# Designing a minibinder for a Snodgrassella DUF4240 protein

The target is a DUF4240 domain-containing protein from Snodgrassella.

Target sequence: MESPPIWETVYYNIATYWMLISFMTLEPEQQLQYFEYPPLNQNDKDYERPTKNVLRALIISLGGRSFIDDFDDDENVLKKDEQFHKLLDDRDNTVYSYESFMESDYWIELRKAAKVLLDATEVGFYPDIPKPIEFDYLEELVDPPEFWD

Starting binder sequence: HSPGNSPRLFVEDGRLVASGKVGNNVLDIRPPEDSKVVYTDEELKEMEELLERALELVEKLESFTEDSDIEERKEALRELYRVGMKLFRMLMRQ

This is the structural model for those sequences.
């Protein structure tokens, strides 16, 4: 795979985290509209639930990104970004169930923290979150290329 | 539209667009379709400076080799993220 142009990588990383934080401010019932579900051969009610793997991918996608490079001169944003990540990282395997996603204090507090963070940035809600939401590029987008280290 | 080799702000379909090109890098930042923000002359000048700085940083980053100072490369990339987000904030403001 050819390495992408530098600006496209920077643009994509900025936009992706902004999109993910915006997504996290939504009510859980709204979030369900953005996941990809398997093709239908069965009861549709069972197929409108994100799997554990989808919820794990969401958590990993959020955890590998930050506003630190984007807002490094804004202590308020950086502090709220740090607080969001502390909540994100305070988890166990129970958070990955559909029932937890919809009702647990972990996800409720995480959504509240995302809203506080987004408000602090003053950029506004991301326009036109894709359906389905995509976070398959997490490992490629989390850090600068390894050659930076 | 086809931006030239220099950074510029221009209006396309009633929206302010920031555009520029350095080598294979095309900067092309478009606000939401329904944006109606009116910018002051000072804000326009700031956005032009940010766009110009972003293009300078892209050019600098393109010039680094395996022998280049890694800390200098990291700092240039960090600054590009900062400049990019500031430009985004100004263009995406509702």
């Amino acid at each position: 795979m050819e390495s992408p142009p530098i600006w496209e990588t920077v643009y994509y990383n900025i936009a992706t985290y902004w999109m993910l934080i915006s997504f996290m401010t939504l009510e859980p019932e709204q979030q369900l509209q953005y996941f990809e579900y398997p093709p239908l051969n069965q009861n549709d009610k069972d197929y409108e639930r994100p799997t554990k793997n989808v919820l794990r991918a969401l958590i990993i996608s959020l955890g590998g990104r930050s506003f630190i490079d984007d807002f490094d001169d804004d202590e308020n944003v950086l502090k709220k970004d740090e607080q969001f990540h502390k909540l994100l990282d305070d988890r166990d395997n129970t958070v990955y169930s559909y029932e937890s996603f919809m009702e647990s204090d972990y996800w409720i507090e995480l959504r509240k923290a995302a809203k506080v963070l987004l408000d602090a940035t003053e950029v506004g809600f991301y326009p036109d979150i894709p359906k389905p939401i995509e976070f398959d590029y997490l490992e490629e987008l989390v850090d600068p290329p390894e050659f930076w280290d | 539209h086809s931006p030239g080799n220099s950074p510029r702000l221009f209006v396309e379909d009633g929206r302010l667009v920031a555009s520029g090109k350095v080598g294979n890098n095309v900067l092309d930042i478009r606000p939401p379709e329904d944006s109606k923000v009116v910018y002051t002359d000072e804000e326009l000048k700031e956005m032009e400076e940010l766009l110009e700085r972003a293009l300078e940083l892209v050019e600098k980053l393109e010039s680094f080799t395996e022998d280049s100072d890694i800390e200098e490369r990291k700092e240039a990339l960090r600054e590009l993220y900062r400049v990019g987000m500031k430009l985004f904030r100004m263009l995406m403001r509702q």

Every structure and binding outcome here is a computer prediction, not a measurement.

## The binder's second helix

What does L80F do in the binder's second helix?

It makes a far poorer predicted binder than the starting design. The leucine rests against target W7 and V10, whereas the phenylalanine version cannot be placed reliably on the target. Both side chains are hydrophobic, so the ring's size or shape is the likely problem.

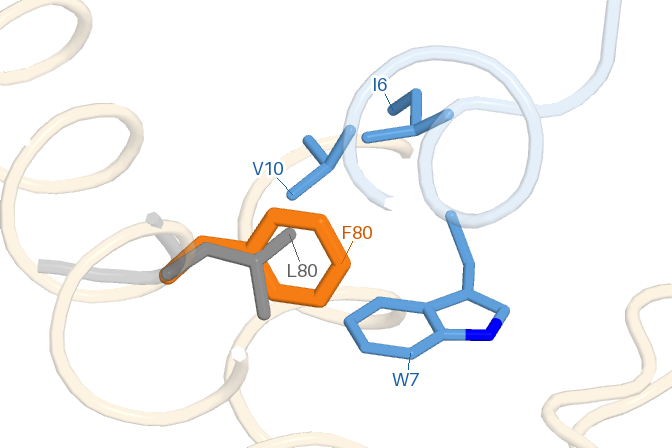
L80F is overlaid on the earlier pose near target I6, W7 and V10, with the old side chain gray, the new one orange and target residues blue. In every panel, a dashed line is a polar contact in that particular model; some don't hold up in repeat predictions, and the text doesn't count them.

How does G84V fare, one turn along the helix?

This candidate underperforms the starting design by a wide margin in silico. The glycine only grazes target W7 and I14, and with valine no dependable binding pose emerges. Having no side chain here may let the helix approach the target closely.

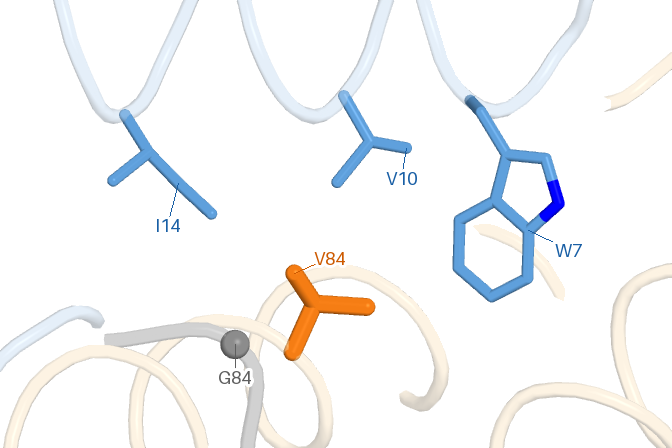
G84V is shown with target W7, V10 and I14.

What happens when K74Y, Y81S, R82Y and R89Y come together?

The result is a much poorer predicted binder, with no reliable pose. In the starting design, binder Y81 lies against target V10, I14 and D69 and hydrogen-bonds to target N13. Binder R82 forms a salt bridge with target D72, binder R89 meets target F71 and V123, and binder K74 has no lasting partner. Three contacting side chains change at once, so none can be blamed alone.

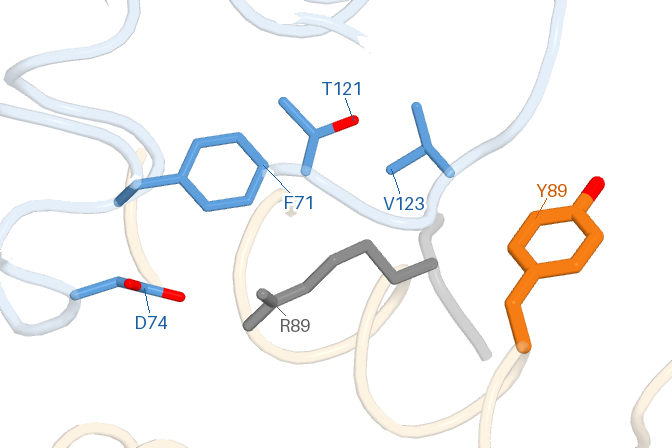
R89Y is overlaid on the earlier pose beside target F71, D74, T121 and V123.

What is the effect of Y81F alone?

It underperforms badly in silico. Phenylalanine keeps the ring but lacks the hydroxyl, and the binder's placement becomes uncertain. This suggests that the tyrosine's hydrogen bond to target N13 matters alongside its hydrophobic contacts.

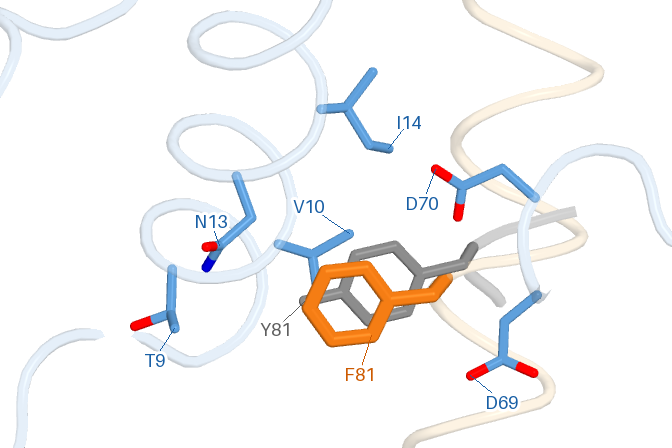
Y81F appears among target V10, N13, I14 and D69.

How does R89H compare with the starting design?

It is a far poorer predicted binder. Arginine reaches target F71 and V123 from late in the helix, while the histidine candidate finds no convincing pose. Histidine is shorter and usually uncharged, which may suit this acidic part of the target less well.

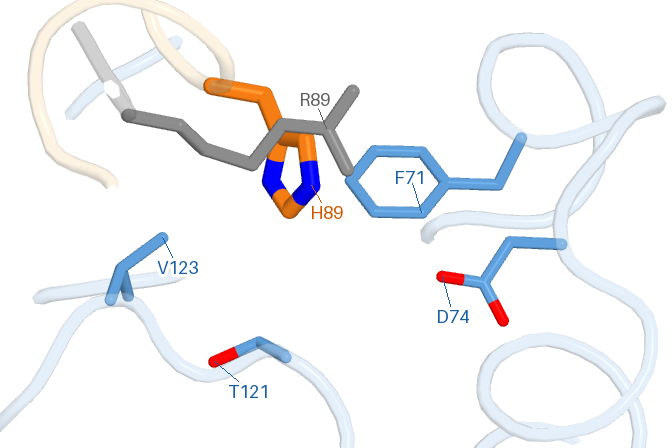
R89H is drawn with target F71, D74, T121 and V123.

## Both helices, the third strand and nearby loops

What comes of combining N24Y, L27Y, E62V and R82K?

Together they underperform heavily in silico, leaving no trustworthy pose. Originally, the binder's loop residue N24 brushes target P5, its strand residue L27 meets target W7, and its first-helix E62 meets target I6. Lysine preserves the charge that binder R82 offers target D72, but its effect cannot be separated from the other three.

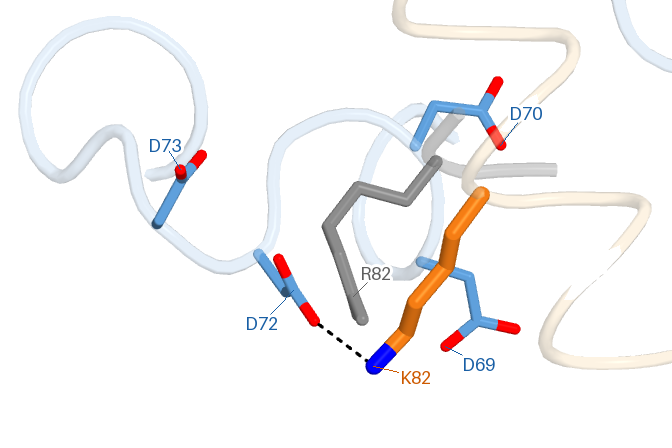
R82K is shown near target D69, D70, D72 and D73.

What does R89Y do by itself?

It gives a much poorer predicted binder, so the starting design remains the best design so far. The arginine's contacts with target F71 and V123 give way to an uncertain pose. As with histidine, a ring seems a poor substitute for a long, flexible, positive side chain.

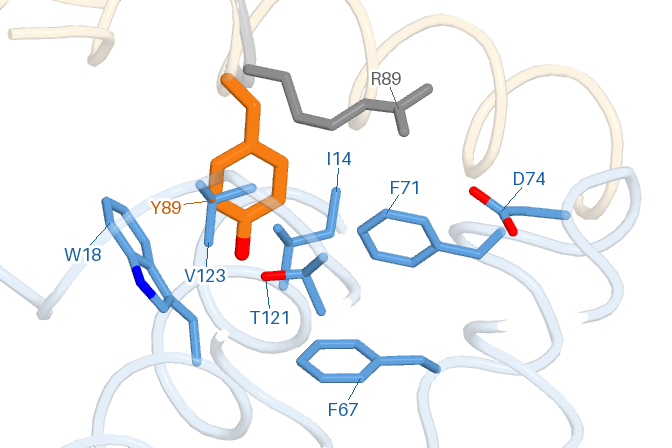
R89Y is superimposed on the earlier pose among target W18, F71, D74 and V123.

How do P32M, K74E, R78E and M85T fare as a set?

They outperform the starting design in silico, and all four are carried forward. In a binder loop, M32 reaches target P127, where proline had no steady contact. On the second helix, position 74 still has no partner, and E78 gives up the arginine's salt bridge to target D69. Binder T85 only skims target I14 and D70, whereas methionine lay against both, plus target F67 and F71.

Elsewhere, binder N25 and I29 gain contacts with target W7 and Y11 respectively, and binder Q94 gains a backbone hydrogen bond to target E122. Binder R82 loses its salt bridge to target D72. The gains apparently outweigh the losses, though no single replacement can take the credit.

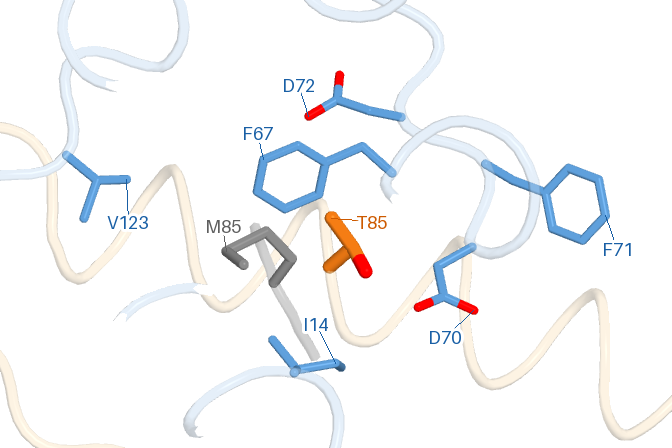
M85T is pictured with target I14, F67, D70 and F71.

What does G84F do on this new background?

It falls far short of the best design so far as a predicted binder. Glycine's light contact with target W7 and I14 is replaced by an unresolved pose. As with valine, the likely explanation is too little room between helix and target.

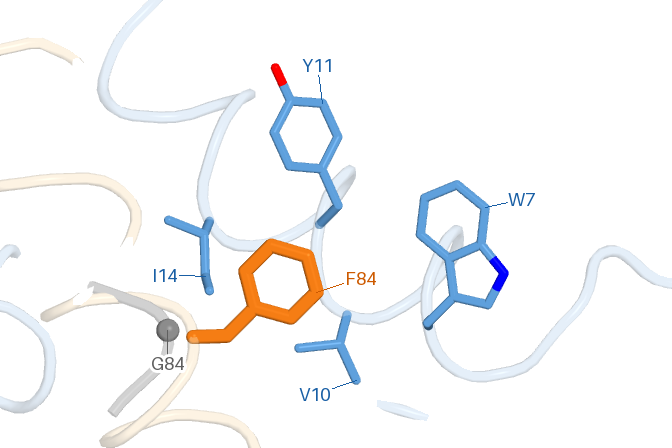
G84F is shown beside target W7, V10, Y11 and I14.

And E62M, in the first helix?

This candidate strongly underperforms in silico. Glutamate sits against target I6, but methionine hardly reaches it, and binder N25 no longer rests on target W7. A more hydrophobic side chain does not guarantee closer contact, even beside an isoleucine.

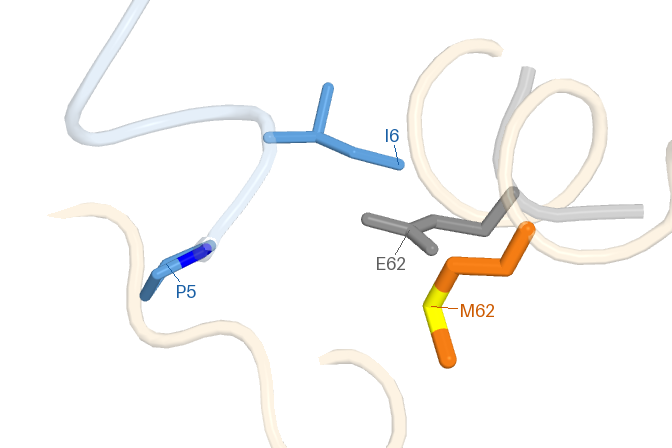
E62M is drawn next to target P5 and I6.

## The center of the interface and its edges

What follows from T85N, midway along the second helix's contact face?

It yields a better predicted binder and becomes the best design so far. Where threonine only skimmed the surface, asparagine settles against target I14 and F71 and hydrogen-bonds to target W18. Binder Y81 also gains contact with target F67, although binder R89 loses a salt bridge to target D74. A compact amide probably suits this spot because it can satisfy a polar group among hydrophobic neighbors.

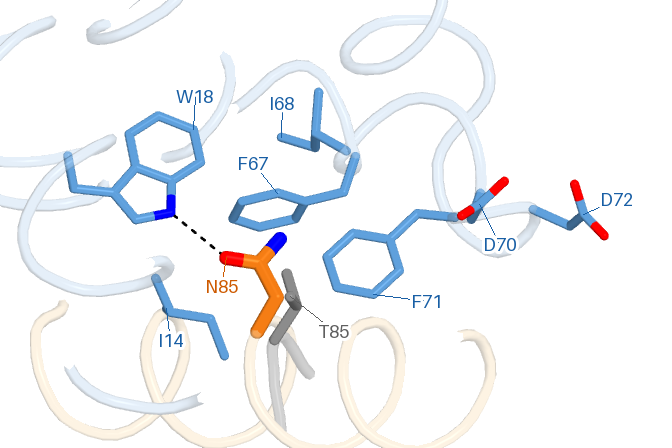
T85N appears with target I14, W18, F67 and F71.

What about its neighbor, K86V?

It performs about the same in silico and is not kept. Valine gives up the lysine's salt bridge to target D73 without finding another partner, and binder E62 loses a hydrogen bond to the backbone of target I6. The salt bridge seems to contribute little, as is common for charge pairs exposed to water.

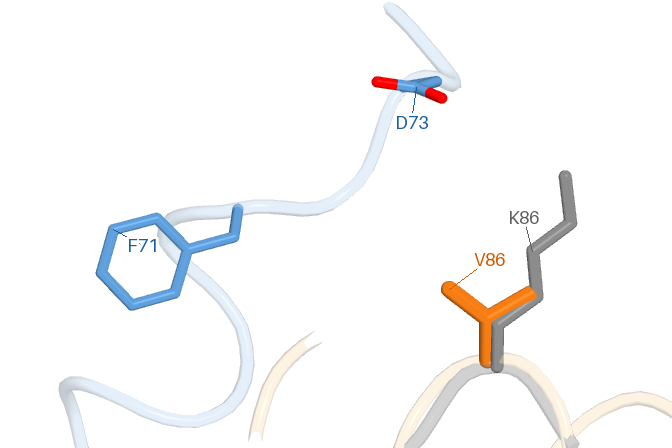
K86V is shown with target F71 and D73.

How does a candidate with I29V, E62R, L80A and Q94V do?

It is a far poorer predicted binder. The shorter binder V29 loses target W7 and Y11, and binder A80 keeps target V10 but loses W7. Binder R62 leans on target W7 instead of hydrogen-bonding to target I6, while binder V94 retains the contacts with target E122 and G124.

The pose shifts, and binder N25 loses its hydrogen bonds to the backbone of target I6 and W7. A disturbed fit around that tryptophan is a plausible cause, though no replacement is tested alone.

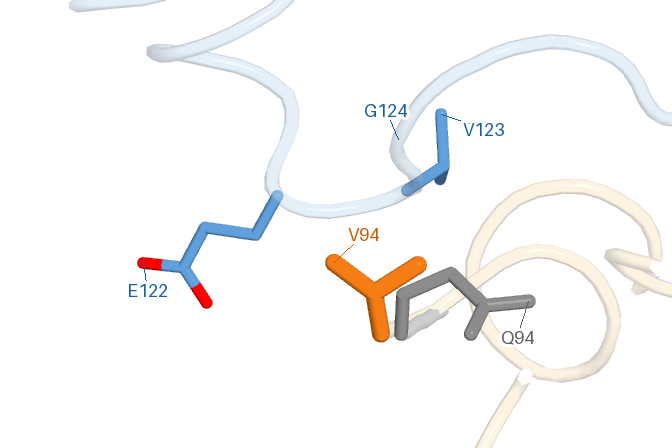
Q94V is pictured beside target E122, V123 and G124.

What does the loop replacement N24D do?

It outperforms the best design so far in silico and is carried forward. Asparagine and aspartate both merely brush target P5, so the contacts do not explain the gain.

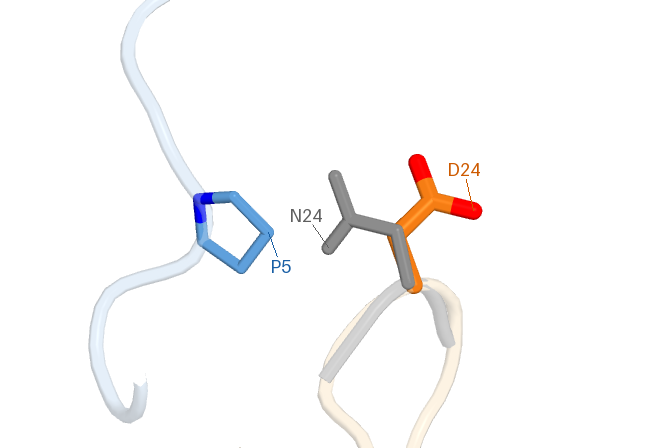
N24D is drawn with target P5.

What is the combined effect of M32P, E33P, L50Y and N85F?

The candidate underperforms by a large margin in silico. The prolines lose the binder loop's contacts with target Y126 and P127, while binder position 50 stays out of contact. In the best design so far, N85 now hydrogen-bonds to target W18, D69 and the backbone of I68. Phenylalanine cannot make those bonds and lies against target I14 and F67 instead.

Binder R89 gains a salt bridge to target D74, but binder R93 loses one to target E122. The lost loop contacts and hydrogen bonds may both contribute to the decline.

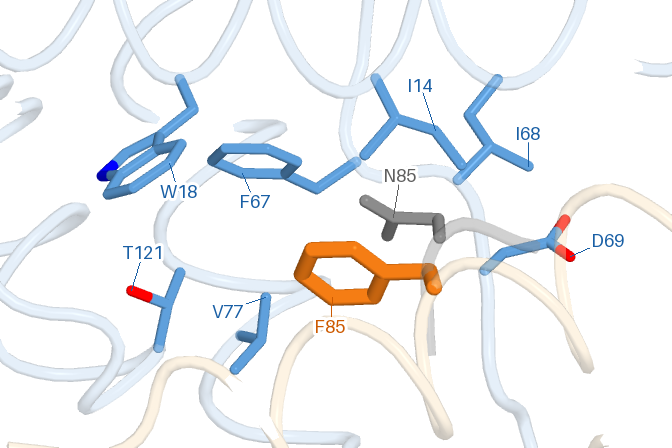
N85F appears among target I14, W18, F67, I68 and D69.

## The strands and helix around target W7

How does G20L, in the binder's second strand, turn out?

It is a poorer predicted binder and is set aside. Leucine reaches target W7, where glycine had no steady contact, and other binder residues gain contacts with target Y11 and F71. However, binder N25 loses its hold on target W7 and its hydrogen bond to the backbone of target I6. The added packing appears to displace more valuable interactions.

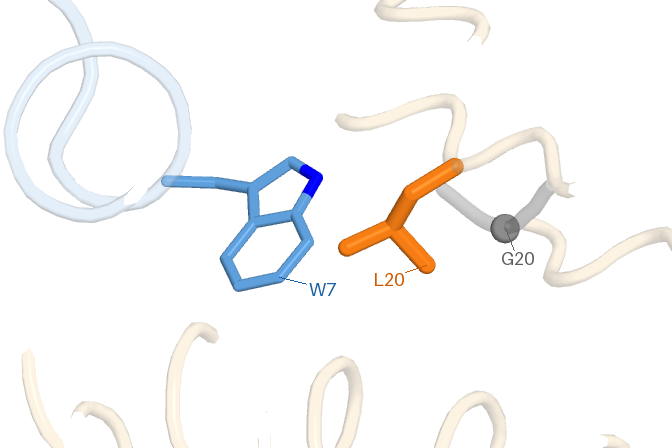
G20L is shown next to target W7.

What do L27F, L80M, G84I and N85W do together?

They underperform severely in silico. Binder F27 and M80 keep their predecessors' partners, and binder I84 presses against target W7, V10 and I14. Binder W85 spreads over target I14, I68, D72 and T121, trading the asparagine's hydrogen bonds for one to target D72. Once more, binder N25 loses its bonds to the target backbone, so the extra bulk may be paid for in polar contacts.

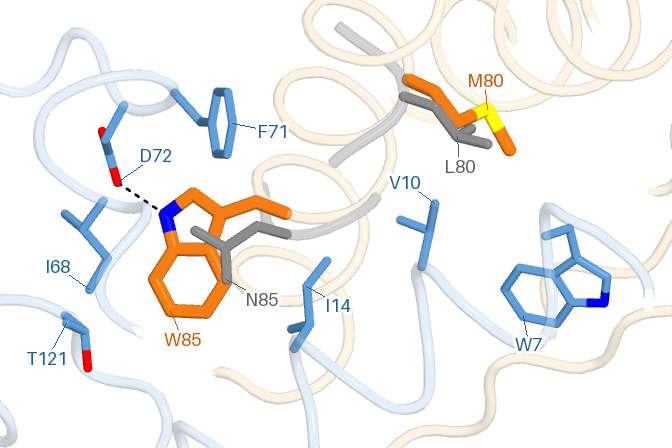
N85W and L80M are drawn with target W7, V10, I14, I68, D72 and T121.

## The whole interface

The overall best design is the N24D candidate, a far better predicted binder than the start. Relative to that start, it carries N24D, P32M, K74E, R78E and M85N.

Final sequence: HSPGNSPRLFVEDGRLVASGKVGDNVLDIRPMEDSKVVYTDEELKEMEELLERALELVEKLESFTEDSDIEEREEALEELYRVGNKLFRMLMRQ

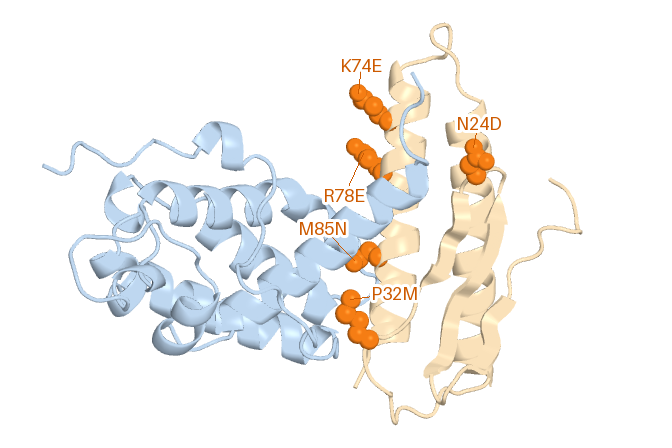
The final complex shows the target in pale blue and the binder in pale orange, with side chains that differ from the start as orange spheres.

What does this target want from a binder?

The predictions favor aliphatic side chains around target W7, supplied by binder L27, I29 and L80, with binder N25 and E62 hydrogen-bonding to the nearby target backbone. On the second helix, they favor tyrosine at 81 for target N13, glycine at 84, a small amide at 85 for target W18, I68 and D69, and arginine at 89 for target D69 and D72. Binder F88, never varied, covers target Y11, I14, A15 and W18. At the rim, binder M32, E33 and residues 92 to 94 meet the target loop from E122 to P127, and aspartate is preferred at binder position 24.

The predictions argue against bulk at binder positions 20 and 84, rings at 80 and 89, and methionine at 62. The salt bridge from binder position 86 looks dispensable, but extra hydrophobic contact is disfavored when it costs the hydrogen bonds of binder N25 or N85.